A row of greasy side chains is easy to spot on a protein surface, but harder to cover when charged and polar groups crowd around it. That is the problem posed by this site on the terminase small subunit, a largely helical stretch where leucine, isoleucine and valine lie among lysines, glutamates and amides. A binder has to accommodate both kinds of chemistry.

The target sequence: MSLTVKQEIFVQRLIEGYSQREAYKFAYDCDNMKDETIDTRASRLLKECKVSARYEELKNELKQKMFYTVEKANEDLEWIKNKAKEDIEYRGIKQANATTYLGAVKQQIDLNGITIKEAKEDIDNVIKFEIVGAKNE

The starting design, an 85-residue minibinder that meets the target with two helices: QDEEDDEERERIRRQKFALRFLEQLLKDLKEFLELVKEQARRDGGGDEAAQFAKKVRRQIESAEEQIRQLKRILRRRRRRRRRKQ

All the structures and binding effects described here come from computation, and none has been measured. Each mutant is made from the best design so far and compared with it. Mutations always refer to the binder.

## Mutant 1: along the first helix

What happens with F21T+L25H+Q39M? The mutant is expected to be a weaker binder. F21 rests against the target's N74, Q108 and N112, whereas threonine only grazes N112. Histidine at 25 trades a nonpolar contact with the target's V105 for a hydrogen bond to Q108, and methionine at 39 loses a hydrogen bond to the target's I93 backbone. Reduced nonpolar coverage may outweigh the new bond.

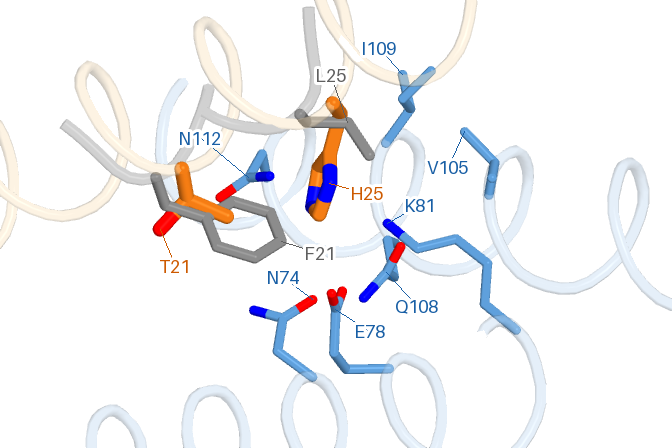
L25H and F21T near the target's N74, V105, Q108 and N112, with old side chains in gray, new ones in orange and target residues in blue. Here and below, any dashes link polar atoms that lie close in one sampled model; the description keeps to bonds found in a majority of the models.

## Mutant 2: two arginines

How does E31N+Q39R+V56R fare? It is predicted to destabilize the complex severely, and no reliable binding arrangement emerges. E31 has no lasting contact to lose, but Q39 and V56 lie against the target's I93 and L102. Long, charged side chains may suit these greasy neighbors poorly, though without a trustworthy structure that remains a guess.

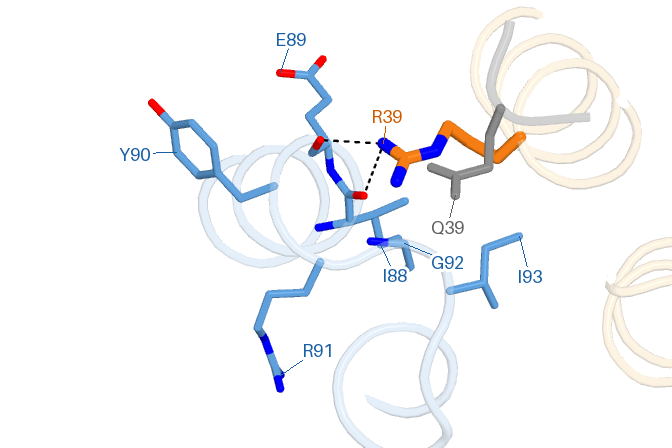
Q39R beside the target's I88, R91, G92 and I93.

## Mutant 3: a lysine at 18

Does E3L+A18K make a difference? Predicted binding stays about the same. Position 3 remains clear of the target, while the lysine reaches much farther than alanine and hydrogen-bonds to the target's G113 backbone. The binder shifts, and its R14 loses contact with the target's F67, so gains and losses may cancel.

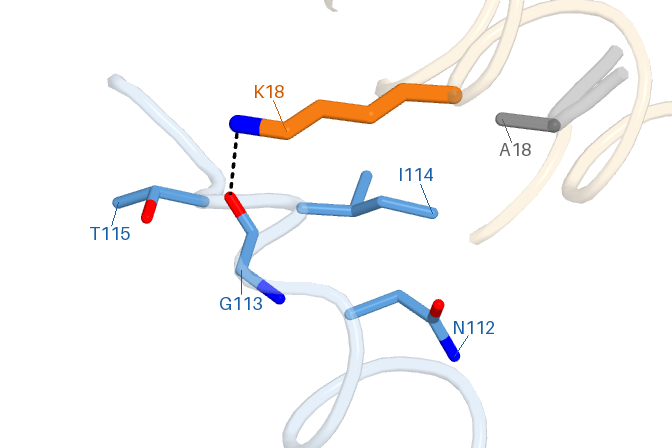
A18K with the target's N112, G113, I114 and T115.

## Mutant 4: one change on each helix

What about R11E+Q66V? This pair is predicted to destabilize the complex. R11 lies against the target's D122, and glutamate, which shares that residue's charge, makes no lasting contact. On the second helix, Q66 hydrogen-bonds to the target's I109 backbone and touches N112 and I116. Valine is shorter and cannot make that bond. Either change could be responsible.

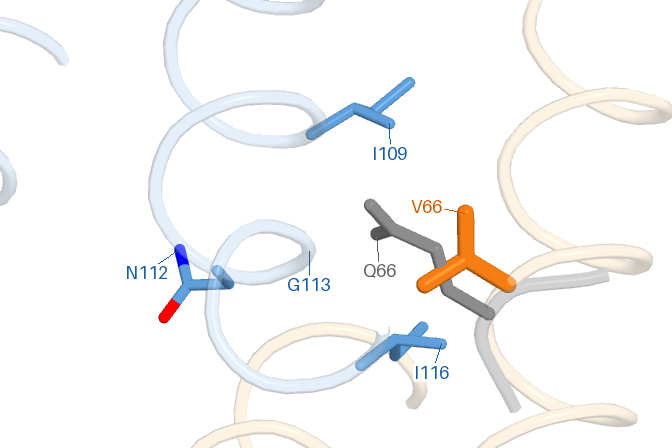
Q66V facing the target's I109, N112, G113 and I116.

## Mutant 5: aromatics at the margins

What comes of E3Q+R13Y+K55F? The mutant is expected to be a much weaker binder, with no dependable placement on the target. Neither E3 nor R13 has a steady partner beforehand, and K55 only brushes the target's L102. These contacts do not explain so large an effect.

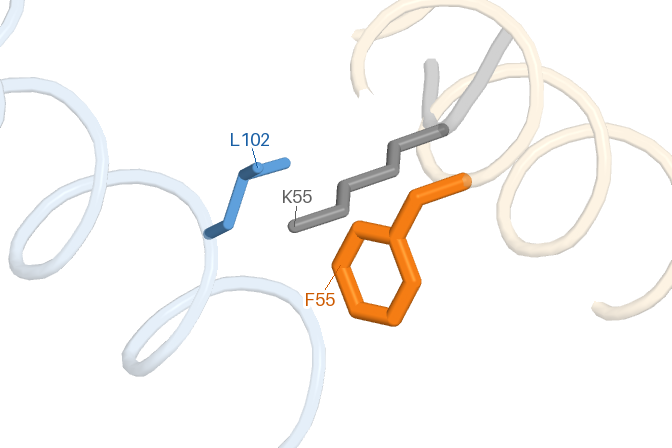
K55F next to the target's L102.

## Mutant 6: resizing nonpolar side chains

How does the interface take F17W+F32L+L70F? The combination is predicted to destabilize it. The larger rings at 17 and 70 add contacts with the target's F67 and T115, respectively. However, F32 spans the target's Y101 and L102, and leucine reaches only Y101. The binder's Q59, S62 and Q66 also lose interactions with the target's I109, suggesting that added bulk does not make up for a looser central fit.

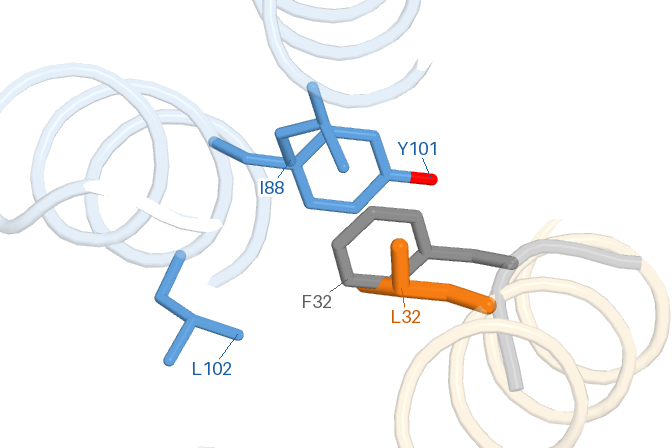
F32L among the target's I88, Y101 and L102.

## Mutant 7: histidine and isoleucine

Where does Q39H+V56I leave the design? Its expected binding strength is essentially unchanged. Histidine stays against the target's I93 but gives up the backbone hydrogen bond, and isoleucine keeps valine's contact with the target's L102. The bond from 39 therefore looks dispensable here, although new salt bridges elsewhere may compensate.

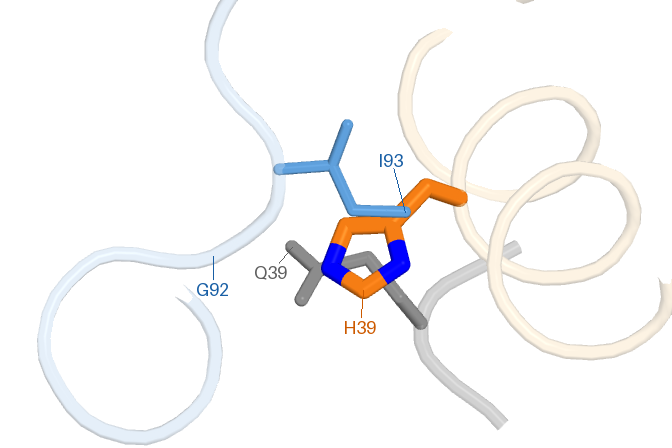
Q39H beside the target's G92 and I93.

## Mutant 8: replacing two arginines and a leucine

What is the effect of R14M+L70S+R77L? A weaker binder is expected. Methionine at 14 still meets the target's F67, and serine at 70 still meets I116, but leucine at 77 loses the target's I123. Arginine's long stem can serve as a nonpolar contact, so its lost reach may matter, as may the removal of two positive charges.

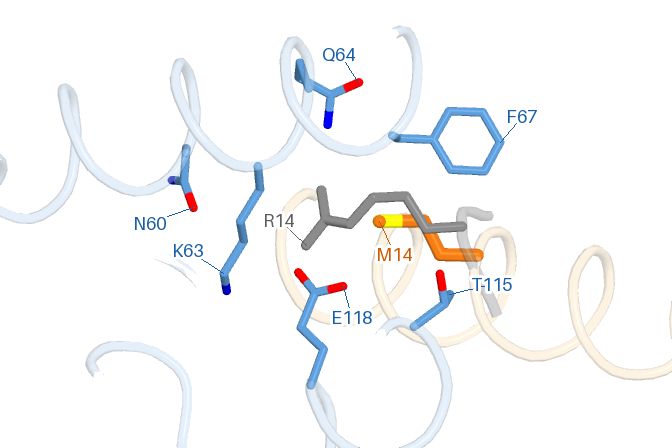
R14M near the target's K63, Q64, F67 and E118.

## Mutant 9: one carbon shorter

Does E7D alone matter? The complex is predicted to be about as stable as before. Aspartate keeps the charge but only skims the target's N60, where glutamate makes fuller contact. This edge of the interface appears to contribute little.

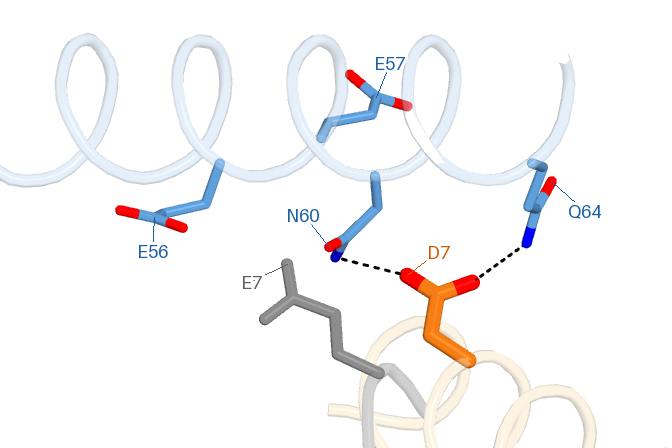
E7D with the target's E56, E57, N60 and Q64.

## Mutant 10: neighboring leucines

What follows from E3S+L22Q+L25M? These mutations are predicted to destabilize the complex. Position 3 still touches nothing steadily, and glutamine at 22 keeps the contact with the target's N112. Methionine at 25 moves from the target's V105 to Q108 and I109, while the binder's Q59 also loses V105. As with L25H, uncovering that valine is a plausible cost, though neither substitution is tested alone.

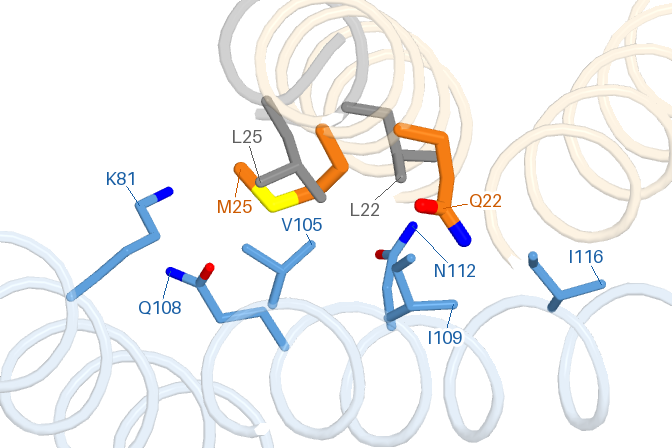
L25M and L22Q near the target's V105, Q108, I109 and N112.

## Mutant 11: early in the first helix

How does E10K+R14Y+F17H compare? It is expected to be a weaker binder. Tyrosine at 14 retains the target's F67 and adds a hydrogen bond to Q64. Meanwhile, lysine at 10 loses a faint contact with that same glutamine, and histidine at 17 makes much less contact than phenylalanine with the target's E71. The new bond seems insufficient to offset the other changes.

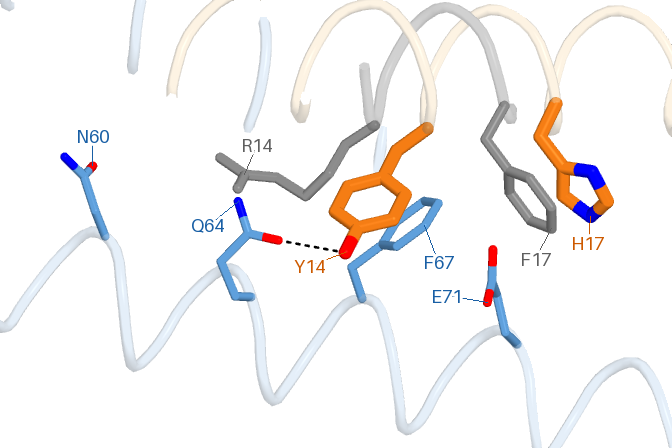
R14Y and F17H alongside the target's N60, Q64, F67 and E71.

## Mutant 12: moving a phenylalanine

What does F17V+Q39F do? It is predicted to destabilize the complex. Phenylalanine at 39 spreads across the target's I88, G92 and I93 without the backbone hydrogen bond, while valine at 17 no longer reaches the target's E71. Since Q39H loses the same bond at no overall predicted cost, position 17 is a reasonable suspect, though the bulk at 39 could also contribute.

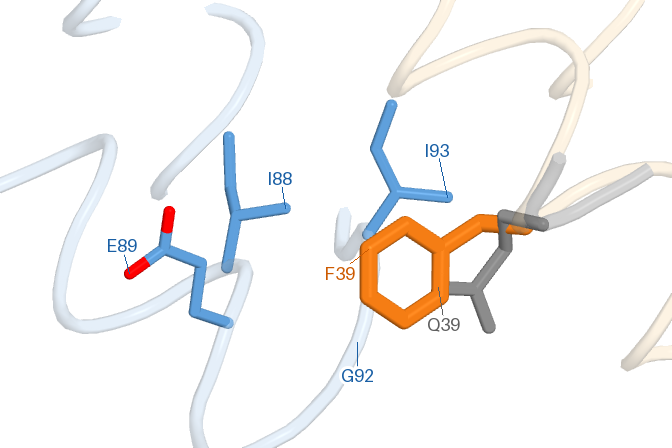
Q39F against the target's I88, E89, G92 and I93.

## Mutant 13: an amide at 11

What happens with R11N alone? The mutant is expected to be a stronger binder and becomes the best design so far. Arginine lies against the target's D122 without forming a salt bridge, whereas asparagine hydrogen-bonds to it. A compact, neutral polar group may fit this spot better than a long charged one. R11N is carried forward.

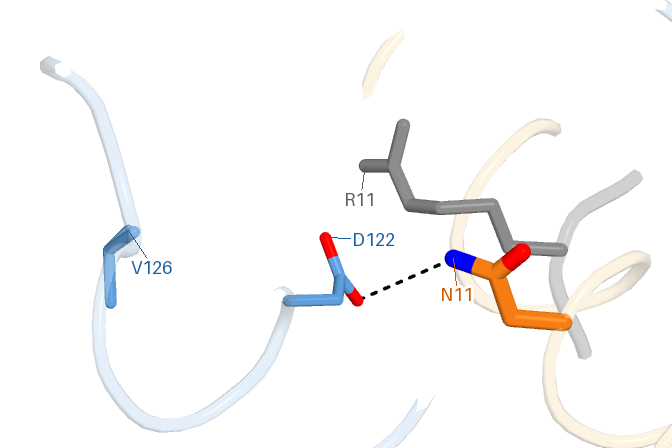
R11N near the target's D122 and V126.

## Mutant 14: two alanines and an arginine

How does L35A+V56A+K84R turn out? It is predicted to stabilize the complex, and all three mutations are kept. Position 35 still only grazes the target's I93, alanine at 56 largely withdraws from L102, and arginine at 84 just reaches E130. Elsewhere, the binder's R14 gains a hydrogen bond to the target's Q64, and D28 gains a salt bridge to K81, although that bridge also appears in mutants predicted to be weaker. Smaller side chains may let the helices settle differently, but the contacts offer no clear explanation.

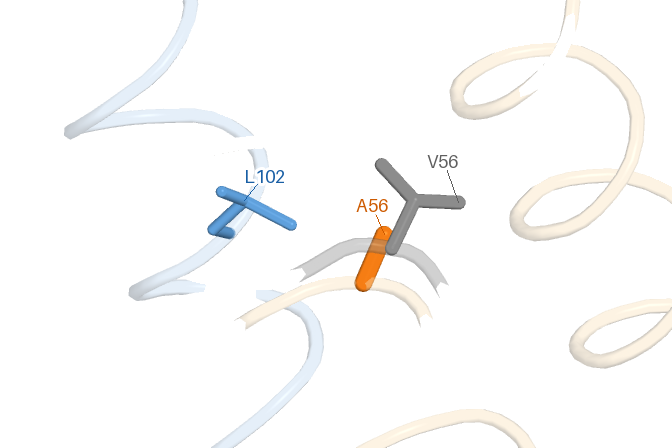
V56A opposite the target's L102.

## Mutant 15: positions 18 and 76

Does A18L+R76K change the picture? Expected binding holds roughly level, so neither mutation is adopted here. Alanine at 18 scarcely reaches the target's N112, while leucine nestles against N112, T115 and I116. Lysine at 76 preserves the salt bridge to the target's D124 and the contact with I123, and adds I127. The binder's F21 loses the target's Q108, which may offset these gains.

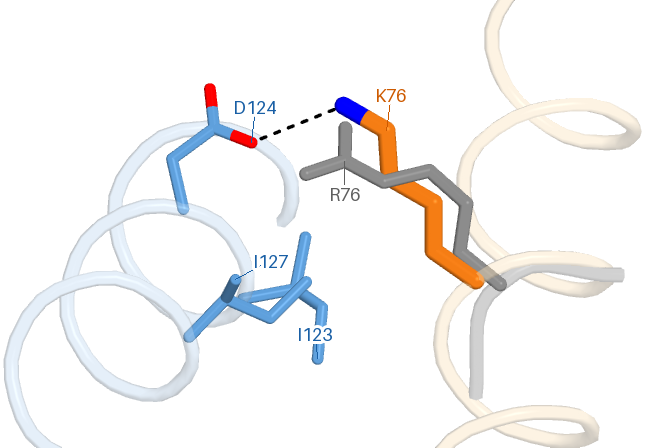
R76K with the target's I123, D124 and I127.

## Mutant 16: positions 18 and 63

And A18L+A63V? This mutant is expected to be a stronger binder, and it becomes the best design so far. Leucine again covers the target's N112, T115 and I116, and valine at 63 reaches the target's I109, which alanine does not. Both appear to fill unused space. The contrast with mutant 15 points to a role for A63V, or for keeping R76, but does not show what A18L does alone.

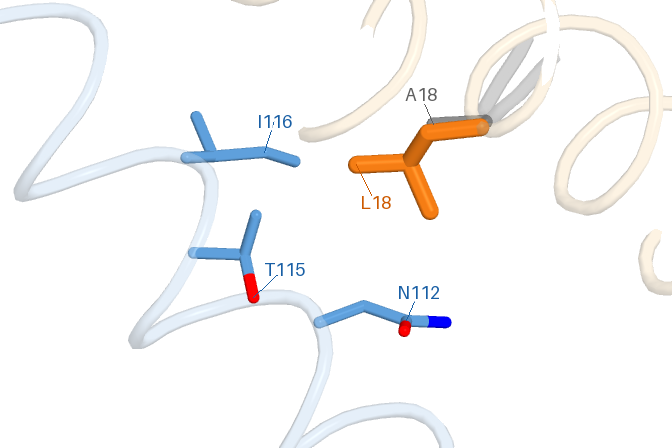
A18L against the target's N112, T115 and I116.

## Mutant 17: adding a hydroxyl

What is the result of E7D+F32Y? Predicted stability hardly moves. Position 7 brushes the target's N60 with either side chain. Tyrosine at 32 loses the target's A98 but keeps I88, Y101 and L102, suggesting that this patch accepts either aromatic ring.

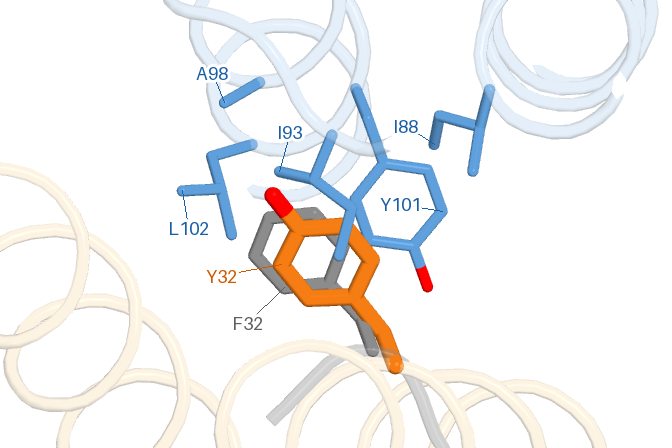
F32Y surrounded by the target's I88, I93, A98, Y101 and L102.

## Mutant 18: valine at 52

How much does F52V alter the complex? The mutant is expected to bind about equally well. Phenylalanine touches the target's I93, Q95, A98 and L102, and valine retains only A98. Despite its broad footprint, the ring appears to add little, perhaps because the binder's F32 covers part of the same patch.

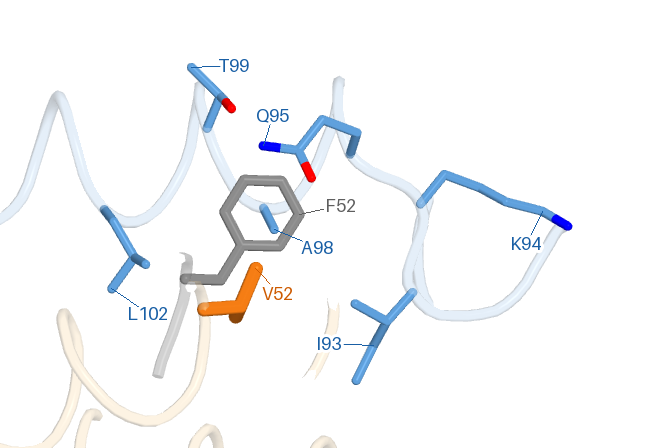
F52V near the target's I93, Q95, A98 and L102.

## Mutant 19: alanine, proline and glycine

What about N11A+F52P+S62G? No appreciable change in binding is predicted, and the mutations are not kept. Alanine loses N11's hydrogen bond, which by now goes to the target's K63. Proline at 52 touches only the target's A98, and glycine at 62 lets go of I109. Proline and glycine usually disfavor helices, so the tolerance is surprising. A new salt bridge from the binder's R84 to the target's E130 may compensate.

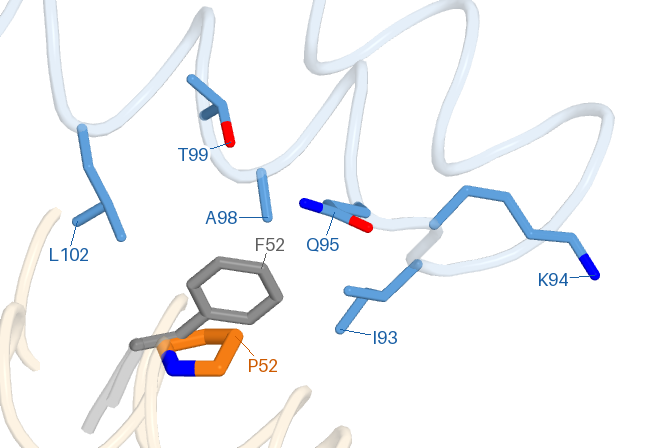
F52P near the target's I93, Q95, A98 and L102.

## What this target wants

The best design overall is mutant 16, carrying R11N+A18L+L35A+V56A+A63V+K84R. It is expected to be a much stronger binder than the starting design, and its interface is modelled with confidence.

The final sequence: QDEEDDEERENIRRQKFLLRFLEQLLKDLKEFLEAVKEQARRDGGGDEAAQFAKKARRQIESVEEQIRQLKRILRRRRRRRRRRQ

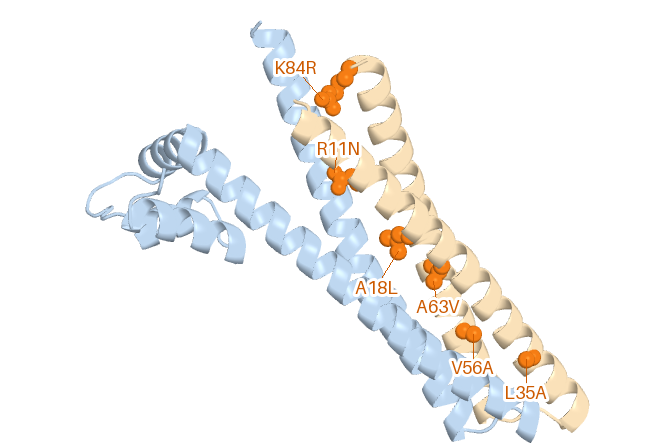
The whole final complex, with the target in pale blue, the binder in pale orange and side chains that differ from the start as orange spheres.

The predictions favor continuous nonpolar coverage of the target's central ridge. On the binder, that means an aromatic ring at 32 for the target's Y101 and L102, leucines at 25 and 29 for V105, and valine at 63 with leucine at 18 for I109 and I116. The binder's F21 lies against the target's Q108, and its glutamines at 59 and 66 combine side-chain contact with hydrogen bonds to the target's backbone.

Toward the edges, the favored design has long basic side chains at 76, 77 and 80, which lie along the target's I123 and V126 and pair with D124, D122 and E130. The binder's D28 pairs with the target's K81 and K85. Asparagine is preferred to arginine at 11, although its hydrogen bond does not appear essential, and positions 7 and 52 tolerate smaller residues.

The predictions argue against arginines at 39 and 56 together, the aromatic pair at 13 and 55, and replacing the binder's R14, F17, F21, L25 or Q66. Those warnings all come from combined mutations, so no single position can take the blame. Nor is an extra hydrogen bond enough to improve predicted binding when the surrounding fit is lost.